The starting design is a helical minibinder of 86 residues, modelled against a response regulator transcription factor from Methylomicrobium lacus, possibly just one domain of it.

Target sequence: MDNECIVFLVDDNEVIRDSLSLSLRLAGFTIETYASGPDFLNAYGEYRPGCLLIDLHMPRMNGLEVQQELNRRNIQMPIIFMTGYGTAQDATASLKAGAVDFLIKPISGSILYARIHDALSQVCPTHTVPARRLQRK

Starting design: SSSRYNFSPEVEEVVKELFKLLKKAVEEGEIDEEGAIRKAEELKKYKNEDAIEIVLDILRVISHYSSNEELKKLIRKLAKILREAQ

Modelled complex:
């Protein structure tokens, strides 16, 4: 069984979720998508190495609250926040809680892929980047 | 308290329909050129820069990774239409 690292995408906006999911799959990432923080947290059971790509501003449970719950569970996962609307205070809070990155939407695909590769390399020694070597066409 | 994106329901619907057509082309090889062009022209009329940029990004990704020349040709047509709104 491949010990493949997963990109967990959490965003309540269906357009953003669908477009990023398609983009990341085409780039060679293994991805799971969730429309809400509670859905992600309920589905995340046993340890599965990966990184969390999560929208900061969501109804009912925002991305910082998801980060806090993961911290409470002692789950060590790189977290990249995405936001269409963020403040220095939001960025500071996320970094103090252990987020590895904070990105403003819309995010260029090349920037996003590089940040995900960096995050995965921190937790996934078997992570490969085959699509990167084939991107020049 | 929602994200910065300000997609009207009409813009969101057009983008979703266009992505549905693009997914069929990528995953099933089913290319509906006329439908995709119509949706790109509809999206252009709304002049929603965020929606257009999201679609342009996915078009670039599909063109980069696809070996399907008919799809790449369509992608170039769609990108041209949407860049006219920028």
């Amino acid at each position: 069984m491949d010990n493949e690292c997963i990109v967990f995408l959490v965003d309540d906006n269906e357009v953003i979720r669908d477009s990023l999911s398609l983009s990341l799959r085409l780039a060679g990432f293994t991805i799971e998508t969730y429309a809400s923080g509670p859905d992600f947290l309920n589905a995340y059971g046993e340890y599965r190495p990966g990184c969390l790509l999560i929208d900061l501003h969501m109804p009912r449970m925002n991305g910082l609250e998801v980060q806090q719950e993961l911290n409470r569970r002692n789950i060590q996962m790189p977290i990249i926040f995405m936001t269409g609307y963020g403040t220095a205070q939001d960025a500071t809070a996320s970094l103090k809680a252990g987020a590895v990155d904070f990105l403003i939407k819309p995010i260029s695909g090349s920037i996003l892929y590089a940040r995900i590769h960096d995050a995965l390399s921190q937790v996934c020694p078997t992570h490969t980047v085959p699509a990167r070597r084939l991107q020049r066409k | 308290s929602s994200s910065r994106y300000n997609f009207s329901p009409e813009v969101e619907e057009v983008v979703k329909e266009l992505f549905k057509l693009l997914k069929k082309a990528v995953e099933e090889g089913e290319i509906d050129e006329e439908g995709a062009i119509r949706k790109a022209e509809e999206l252009k009329k709304y002049k929603n820069e965020d929606a257009i940029e999201i679609v342009l990004d996915i078009l670039r990704v599909i063109s980069h990774y696809s070996s399907n020349e008919e799809l790449k040709k369509l992608i170039r047509k769609l990108a041209k239409i949407l860049r006219e709104a920028q």

Binder helices 1 and 3 lie along the target's helical stretch from Glu14 to Ala27, with a salt bridge from binder Lys16 to target Glu14. The binder's N-terminal loop reaches target Ile16, Tyr85, Lys105 and Pro106.

Every structure and binding outcome here is computed, not measured. Edits are always to the binder, and each design is built on and compared with the reference, the best design so far.

## Design 1: R4W, R60H, Y65V

Binder Arg4, in the N-terminal loop, rests on target Tyr85. On helix 3, Arg60 grazes target Gly109 and Tyr65 covers target Leu26 and Ala27. The design is a poorer predicted binder and has no reliable pose. Tryptophan may crowd the loop, or valine may be too short to replace the tyrosine ring.

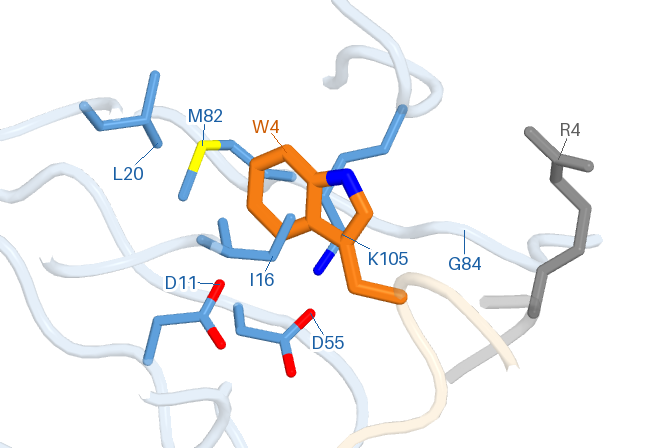
R4W laid onto the earlier pose near target Asp55, Gly84 and Lys105, with the old side chain gray, the new one orange and target residues blue. These views use one predicted model apiece and draw its polar contacts as dashes; the text goes by what most predictions agree on, which may be fewer bonds.

## Design 2: D57Q, I58K, H64Y

All these edits are on helix 3. Asp57 brushes target Ile107 to Gly109, Ile58 sits against target Ser23, and His64 has no lasting partner. The design is predicted to bind worse, and its placement is uncertain. One possible cause is the cost of burying a lysine charge against an uncharged part of the target helix.

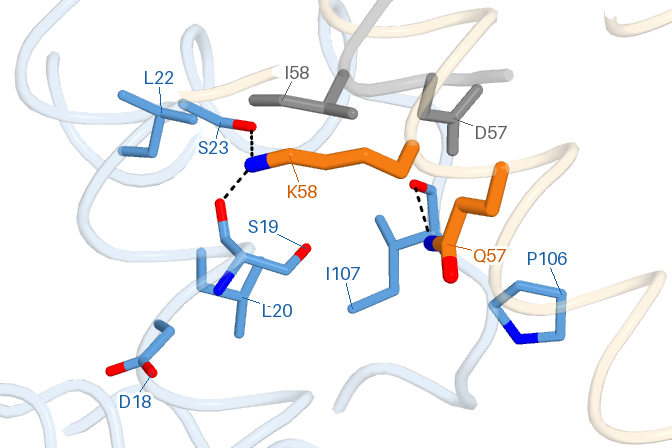
I58K and D57Q with target Ser19, Leu22, Ser23 and Ile107.

## Design 3: I62W, H64W

Tryptophans replace binder Ile62, which only skims target Leu26, and His64, which makes no consistent contact. The predicted effect is negative. The model cannot place this binder with confidence, perhaps because helix 3 has no room for so much bulk.

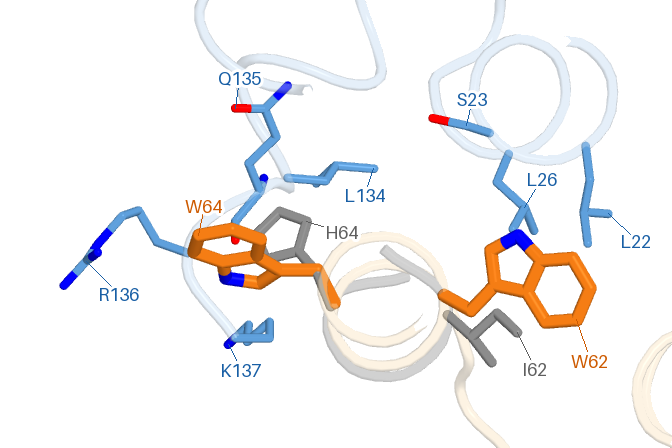
H64W and I62W laid onto the earlier pose, near target Leu26 and Leu134 to Lys137.

## Design 4: R4P, F19I

Binder Arg4 lies against target Tyr85, and Phe19, on helix 1, against target Ser19. The design is a far better predicted binder and becomes the reference.

Pro4 nestles against target Gly84, Tyr85 and Lys105, while Ile19 meets target Asp18. The pose shifts, bringing binder Ile54 onto target Val15 and taking Tyr5 off target Lys105. Smaller side chains may let the binder seat more closely, though neither edit can be credited alone.

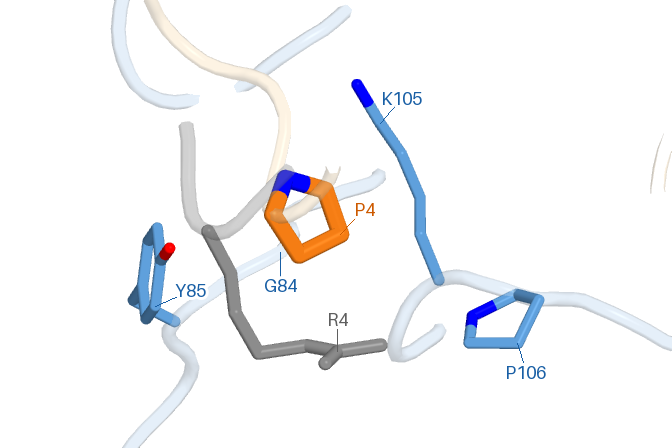
R4P with target Gly84, Tyr85, Lys105 and Pro106.

## Design 5: S1K, Y5F, V26L

In the loop, Ser1 grazes target Asp12 and Asn13, and Tyr5 leans on target Ile16. On helix 1, Val26 meets target Leu22 and Leu26. Together the edits are predicted to be very damaging, and no dependable pose emerges. A longer residue at 26 might overfill a snug hydrophobic contact, but the added charge and lost hydroxyl could also matter.

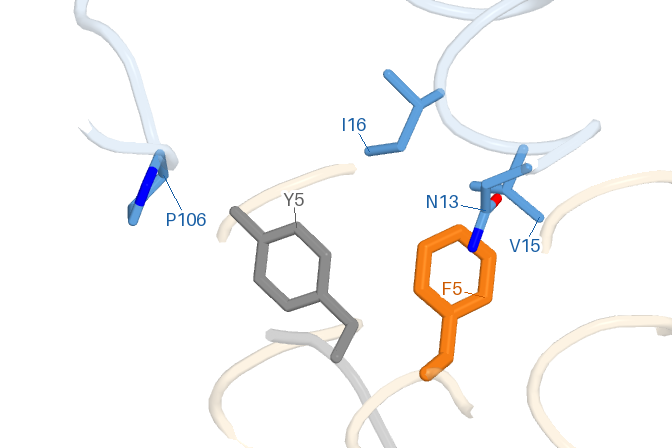
Y5F laid onto the earlier pose, near target Asn13, Val15, Ile16 and Pro106.

## Design 6: Y5L, K16G

Binder Tyr5 contacts target Ile16. Lys16, on helix 1, lies against target Glu14 and Val15 and forms the salt bridge to Glu14. The pair is predicted to be tolerated, with no clear gain, so the reference stays.

Leu5 keeps the Ile16 contact, while Gly16 loses the bridge. In a shifted pose, binder Pro4 leaves target Gly84 and Ile54 leaves target Val15. New contacts may compensate: binder Glu12 hydrogen-bonds to target Asn13, Asp57 bonds to the backbone of target Gly109, and Val61 reaches target Tyr113.

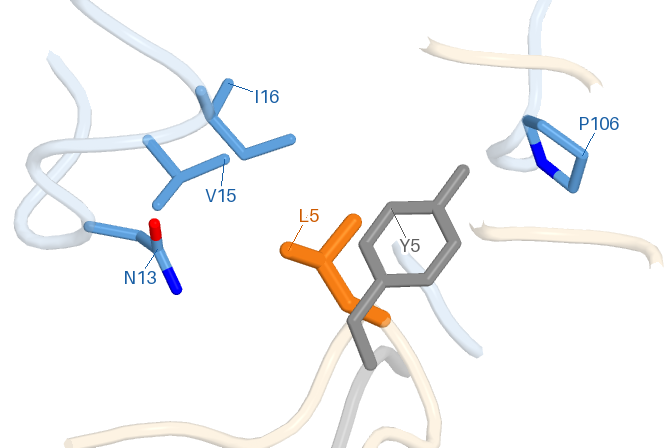
Y5L with target Asn13, Val15, Ile16 and Pro106.

## Design 7: Y5V, H64D

Binder Tyr5 rests on target Ile16, and in this reference His64 lies against target Arg133, with a backbone hydrogen bond. The design is predicted to bind worse. Val5 still touches Ile16, and Asp64 trades Arg133 for a salt bridge to target Arg136. Valine may cover Ile16 less fully, but the contacts do not settle the cause.

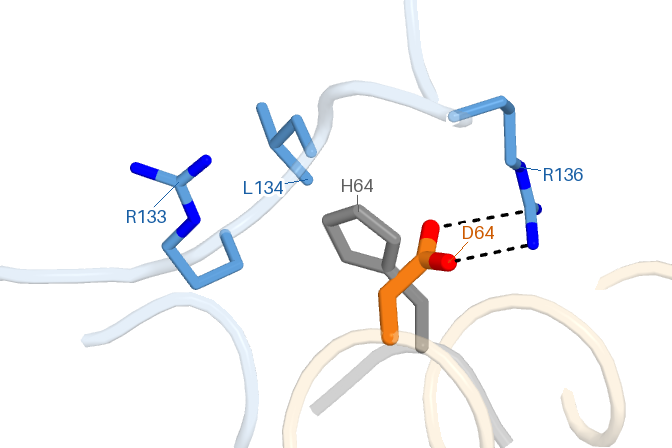
H64D with target Arg133, Leu134 and Arg136.

## Design 8: S2L, F7N

Binder Ser2 sits against target His57 and hydrogen-bonds to its backbone and to target Asp55. Phe7, in the same loop, lightly touches target Val15. The predicted effect is strongly negative.

Leu2 only brushes target Tyr85, and Asn7 has no stable partner. Binder Pro4 loses target Gly84, although Val61 gains target Tyr113. Leucine has no hydroxyl to offer this polar site, which probably loosens the loop.

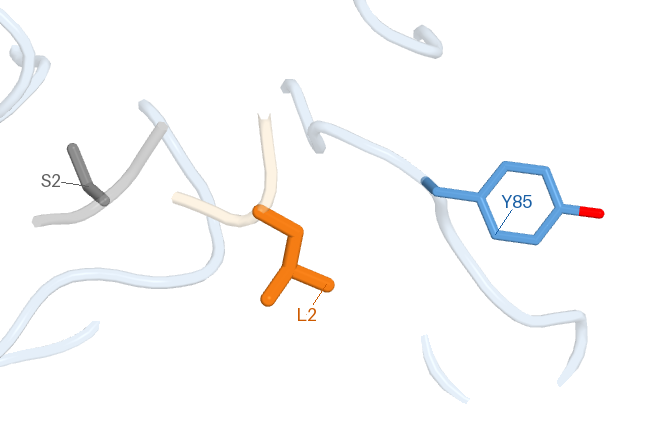
S2L near target Tyr85, with the old binder laid onto the new pose.

## Design 9: I54R, I58A, Y65L

Along helix 3, Ile54 contacts target Val15, Ile58 target Ser19, and Tyr65 target Leu26 and Ala27. This design is a much poorer predicted binder, with no trustworthy pose. Adding a charge beside a valine while shrinking the other side chains plausibly breaks up the helix's hydrophobic face.

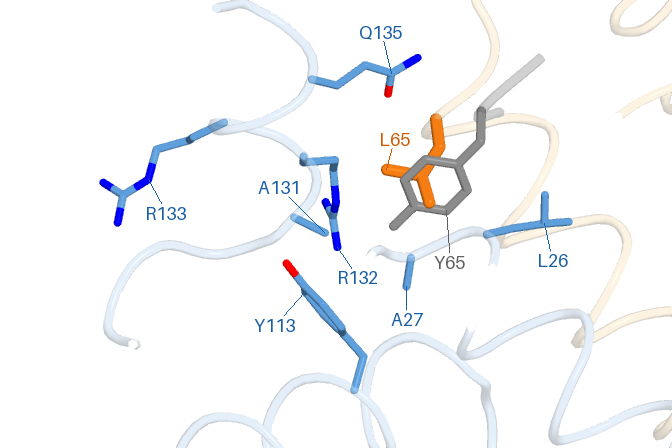
Y65L with target Leu26, Ala27, Tyr113 and Arg132.

## Design 10: K23R, I58L

Binder Lys23, on helix 1, lies against target Leu22, and Ile58 against target Ser19. The edits are predicted to be advantageous, and both pass into the new reference.

Arg23 only grazes target Asp18 and Leu22, whereas Leu58 spans target Ser19, Leu22 and Ser23. Leucine branches farther from the backbone than isoleucine and may fit this surface better, though it is not tested alone.

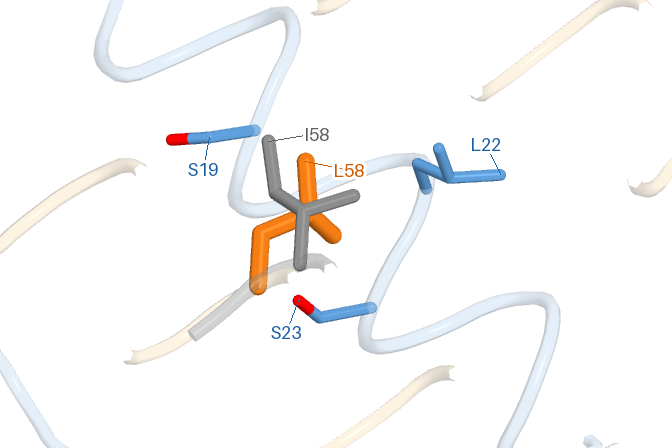
I58L with target Ser19, Leu22 and Ser23.

## Design 11: P4S, F7Q

Binder Pro4 sits on target Gly84 and Tyr85, and Phe7 on target Val15. The changes are predicted to be harmless but no improvement, and are not kept. Ser4 hydrogen-bonds to target Asp55, while Gln7 finds no regular partner. The new bond may offset the lost packing, suggesting that neither ring is essential.

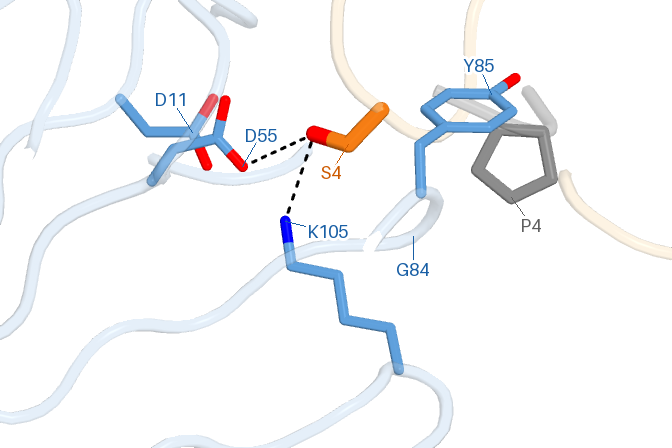
P4S near target Asp55, Gly84 and Tyr85, with the old binder laid onto the new pose.

## Design 12: R23L, L58F

Binder Arg23 skims target Asp18 and Leu22, and Leu58 fits against target Ser19, Leu22 and Ser23. The design is predicted to bind far worse and cannot be placed reliably. A rigid phenyl ring may be too large for this spot, although losing the positive charge near Asp18 could contribute.

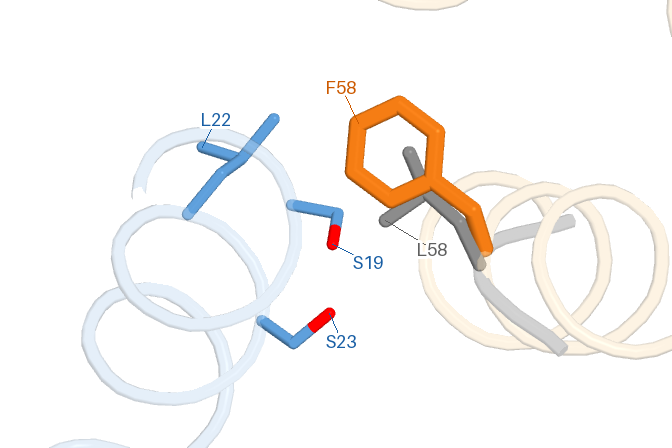
L58F with target Ser19, Leu22 and Ser23.

## Design 13: S2E, R23S, D57T

Binder Ser2 contacts target His57, Arg23 lightly touches target Asp18 and Leu22, and Asp57 has no persistent partner. The combination is predicted to be very harmful.

Glu2 merely brushes target Asp12 and Asn13, and binder Pro4 comes off target Gly84. Ser23 rests on target Leu22, while Thr57 stays unengaged. Glutamate is probably too long for serine's place and repelled by the target's nearby aspartates.

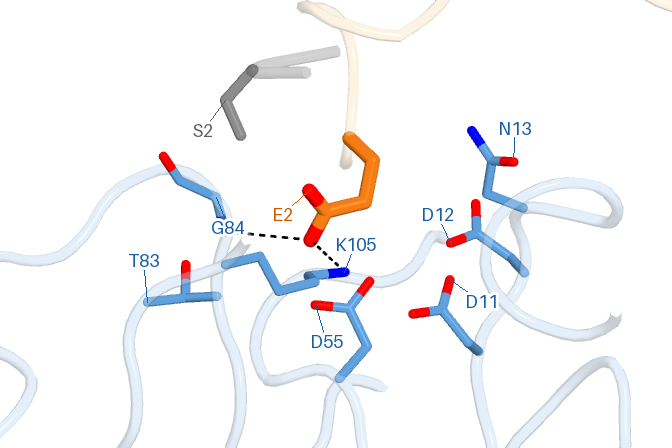
S2E near target Asp11, Asp12, Asn13 and Asp55, with the old binder laid onto the new pose.

## Design 14: V15A, V61A, Y65F

On helix 1, binder Val15 meets the target's own Val15. On helix 3, Val61 contacts target Ser23 and Leu26, and Tyr65 contacts target Leu26, Ala27, Tyr113 and Arg132. The predicted effect is positive, and this design becomes the reference.

Ala15 keeps target Val15, Ala61 keeps only Ser23, and Phe65 holds its partners except Arg132. Binder Glu27 now reaches target Leu22. The alanines may let the helices approach more closely, and phenylalanine suits a mostly nonpolar patch, but these effects cannot be separated.

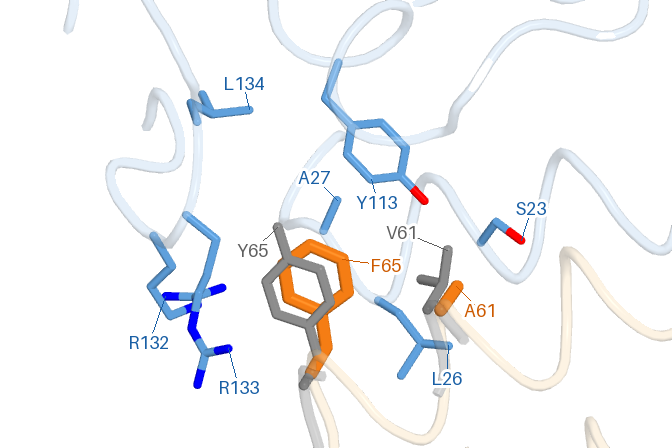
Y65F and V61A with target Ser23, Leu26, Ala27 and Tyr113.

## Design 15: H64E, S67D

Binder His64 lies against target Arg133, while Ser67, in the loop after helix 3, has no steady partner. Predicted binding is about the same, and the reference stays. Glu64 only grazes target Arg132 and Arg136, and Asp67 remains free. These arginines may be too exposed for nearby acids to add much.

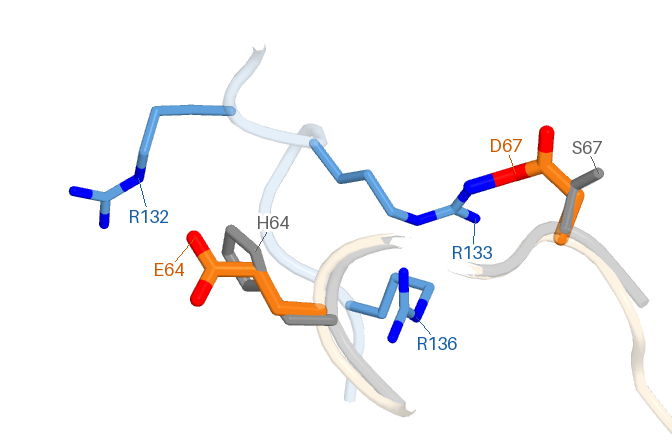
H64E and S67D with target Arg132, Arg133 and Arg136.

## Design 16: E69P, I75V

Binder Glu69 and Ile75 are on helix 4, and neither keeps contact with the target. The predicted effect is neutral, so the edits are not carried forward. Pro69 and Val75 also stay out of the interface, which likely explains the result.

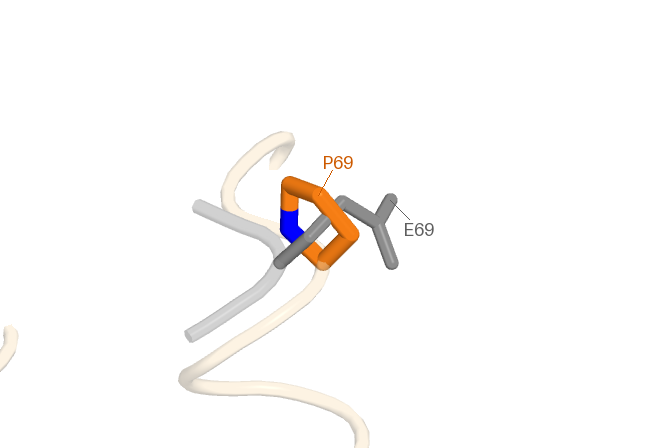
E69P, with no target residue close enough to be drawn.

## Design 17: S2I, I19K, L22F

Binder Ser2 hydrogen-bonds to target Asp12 and touches target His57. On helix 1, Ile19 covers target Val15, Asp18 and Ser19, and Leu22 grazes the target's Leu22. The design is a far poorer predicted binder, without a credible pose. Isoleucine cannot make serine's hydrogen bond, and the lysine and phenylalanine may disturb the packing of helix 1.

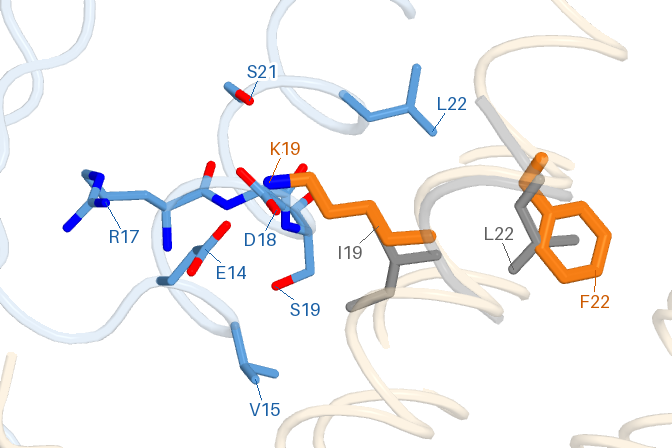
I19K and L22F laid onto the earlier pose, near target Val15, Asp18, Ser19 and Leu22.

## What the predictions favor

The best overall is design 14, which carries R4P, V15A, F19I, K23R, I58L, V61A and Y65F. It is predicted to bind far better than the start, with a confidently modelled interface.

Final design: SSSPYNFSPEVEEVAKELIKLLRKAVEEGEIDEEGAIRKAEELKKYKNEDAIEIVLDLLRAISHFSSNEELKKLIRKLAKILREAQ

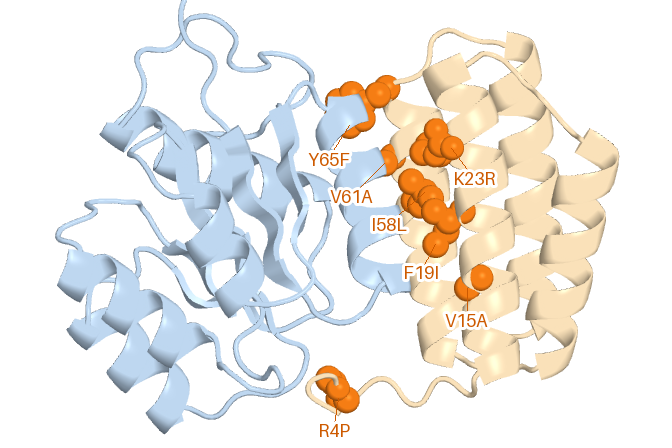
The final complex, with the target pale blue, the binder pale orange and side chains that differ from the start as orange spheres.

Because edits come in groups, preferences at single positions are inferences. The predictions favor a closely fitted hydrophobic face along target Val15 to Ala27. It is built from medium aliphatic side chains at binder positions 19, 26, 54, 58 and 62, alanines at 15 and 61, and phenylalanine at 65 against target Leu26, Ala27 and Tyr113. Designs that put a charge at 19, 54 or 58, add bulk at 26, 58 or 62, or remove the ring at 65 are all predicted to bind worse.

In the binder's N-terminal loop, the predictions favor serine at 2, hydrogen-bonding to a target aspartate beside His57. Every design that gives this position a larger hydrophobic or acidic residue is a far poorer predicted binder. Position 4 suits a compact proline or serine near target Gly84 and Tyr85, and position 5 suits tyrosine or leucine against target Ile16.

Charge at the rim appears secondary. The final design pairs binder Lys16 with target Glu14 and Glu27 with target Arg25, and tolerates Glu12 near the like-charged target Glu14. The Lys16 bridge can be lost when other contacts form, and acids near target Arg132 to Arg136 bring no predicted gain. The predictions favor getting the helical face and the loop to fit before adding charges around them.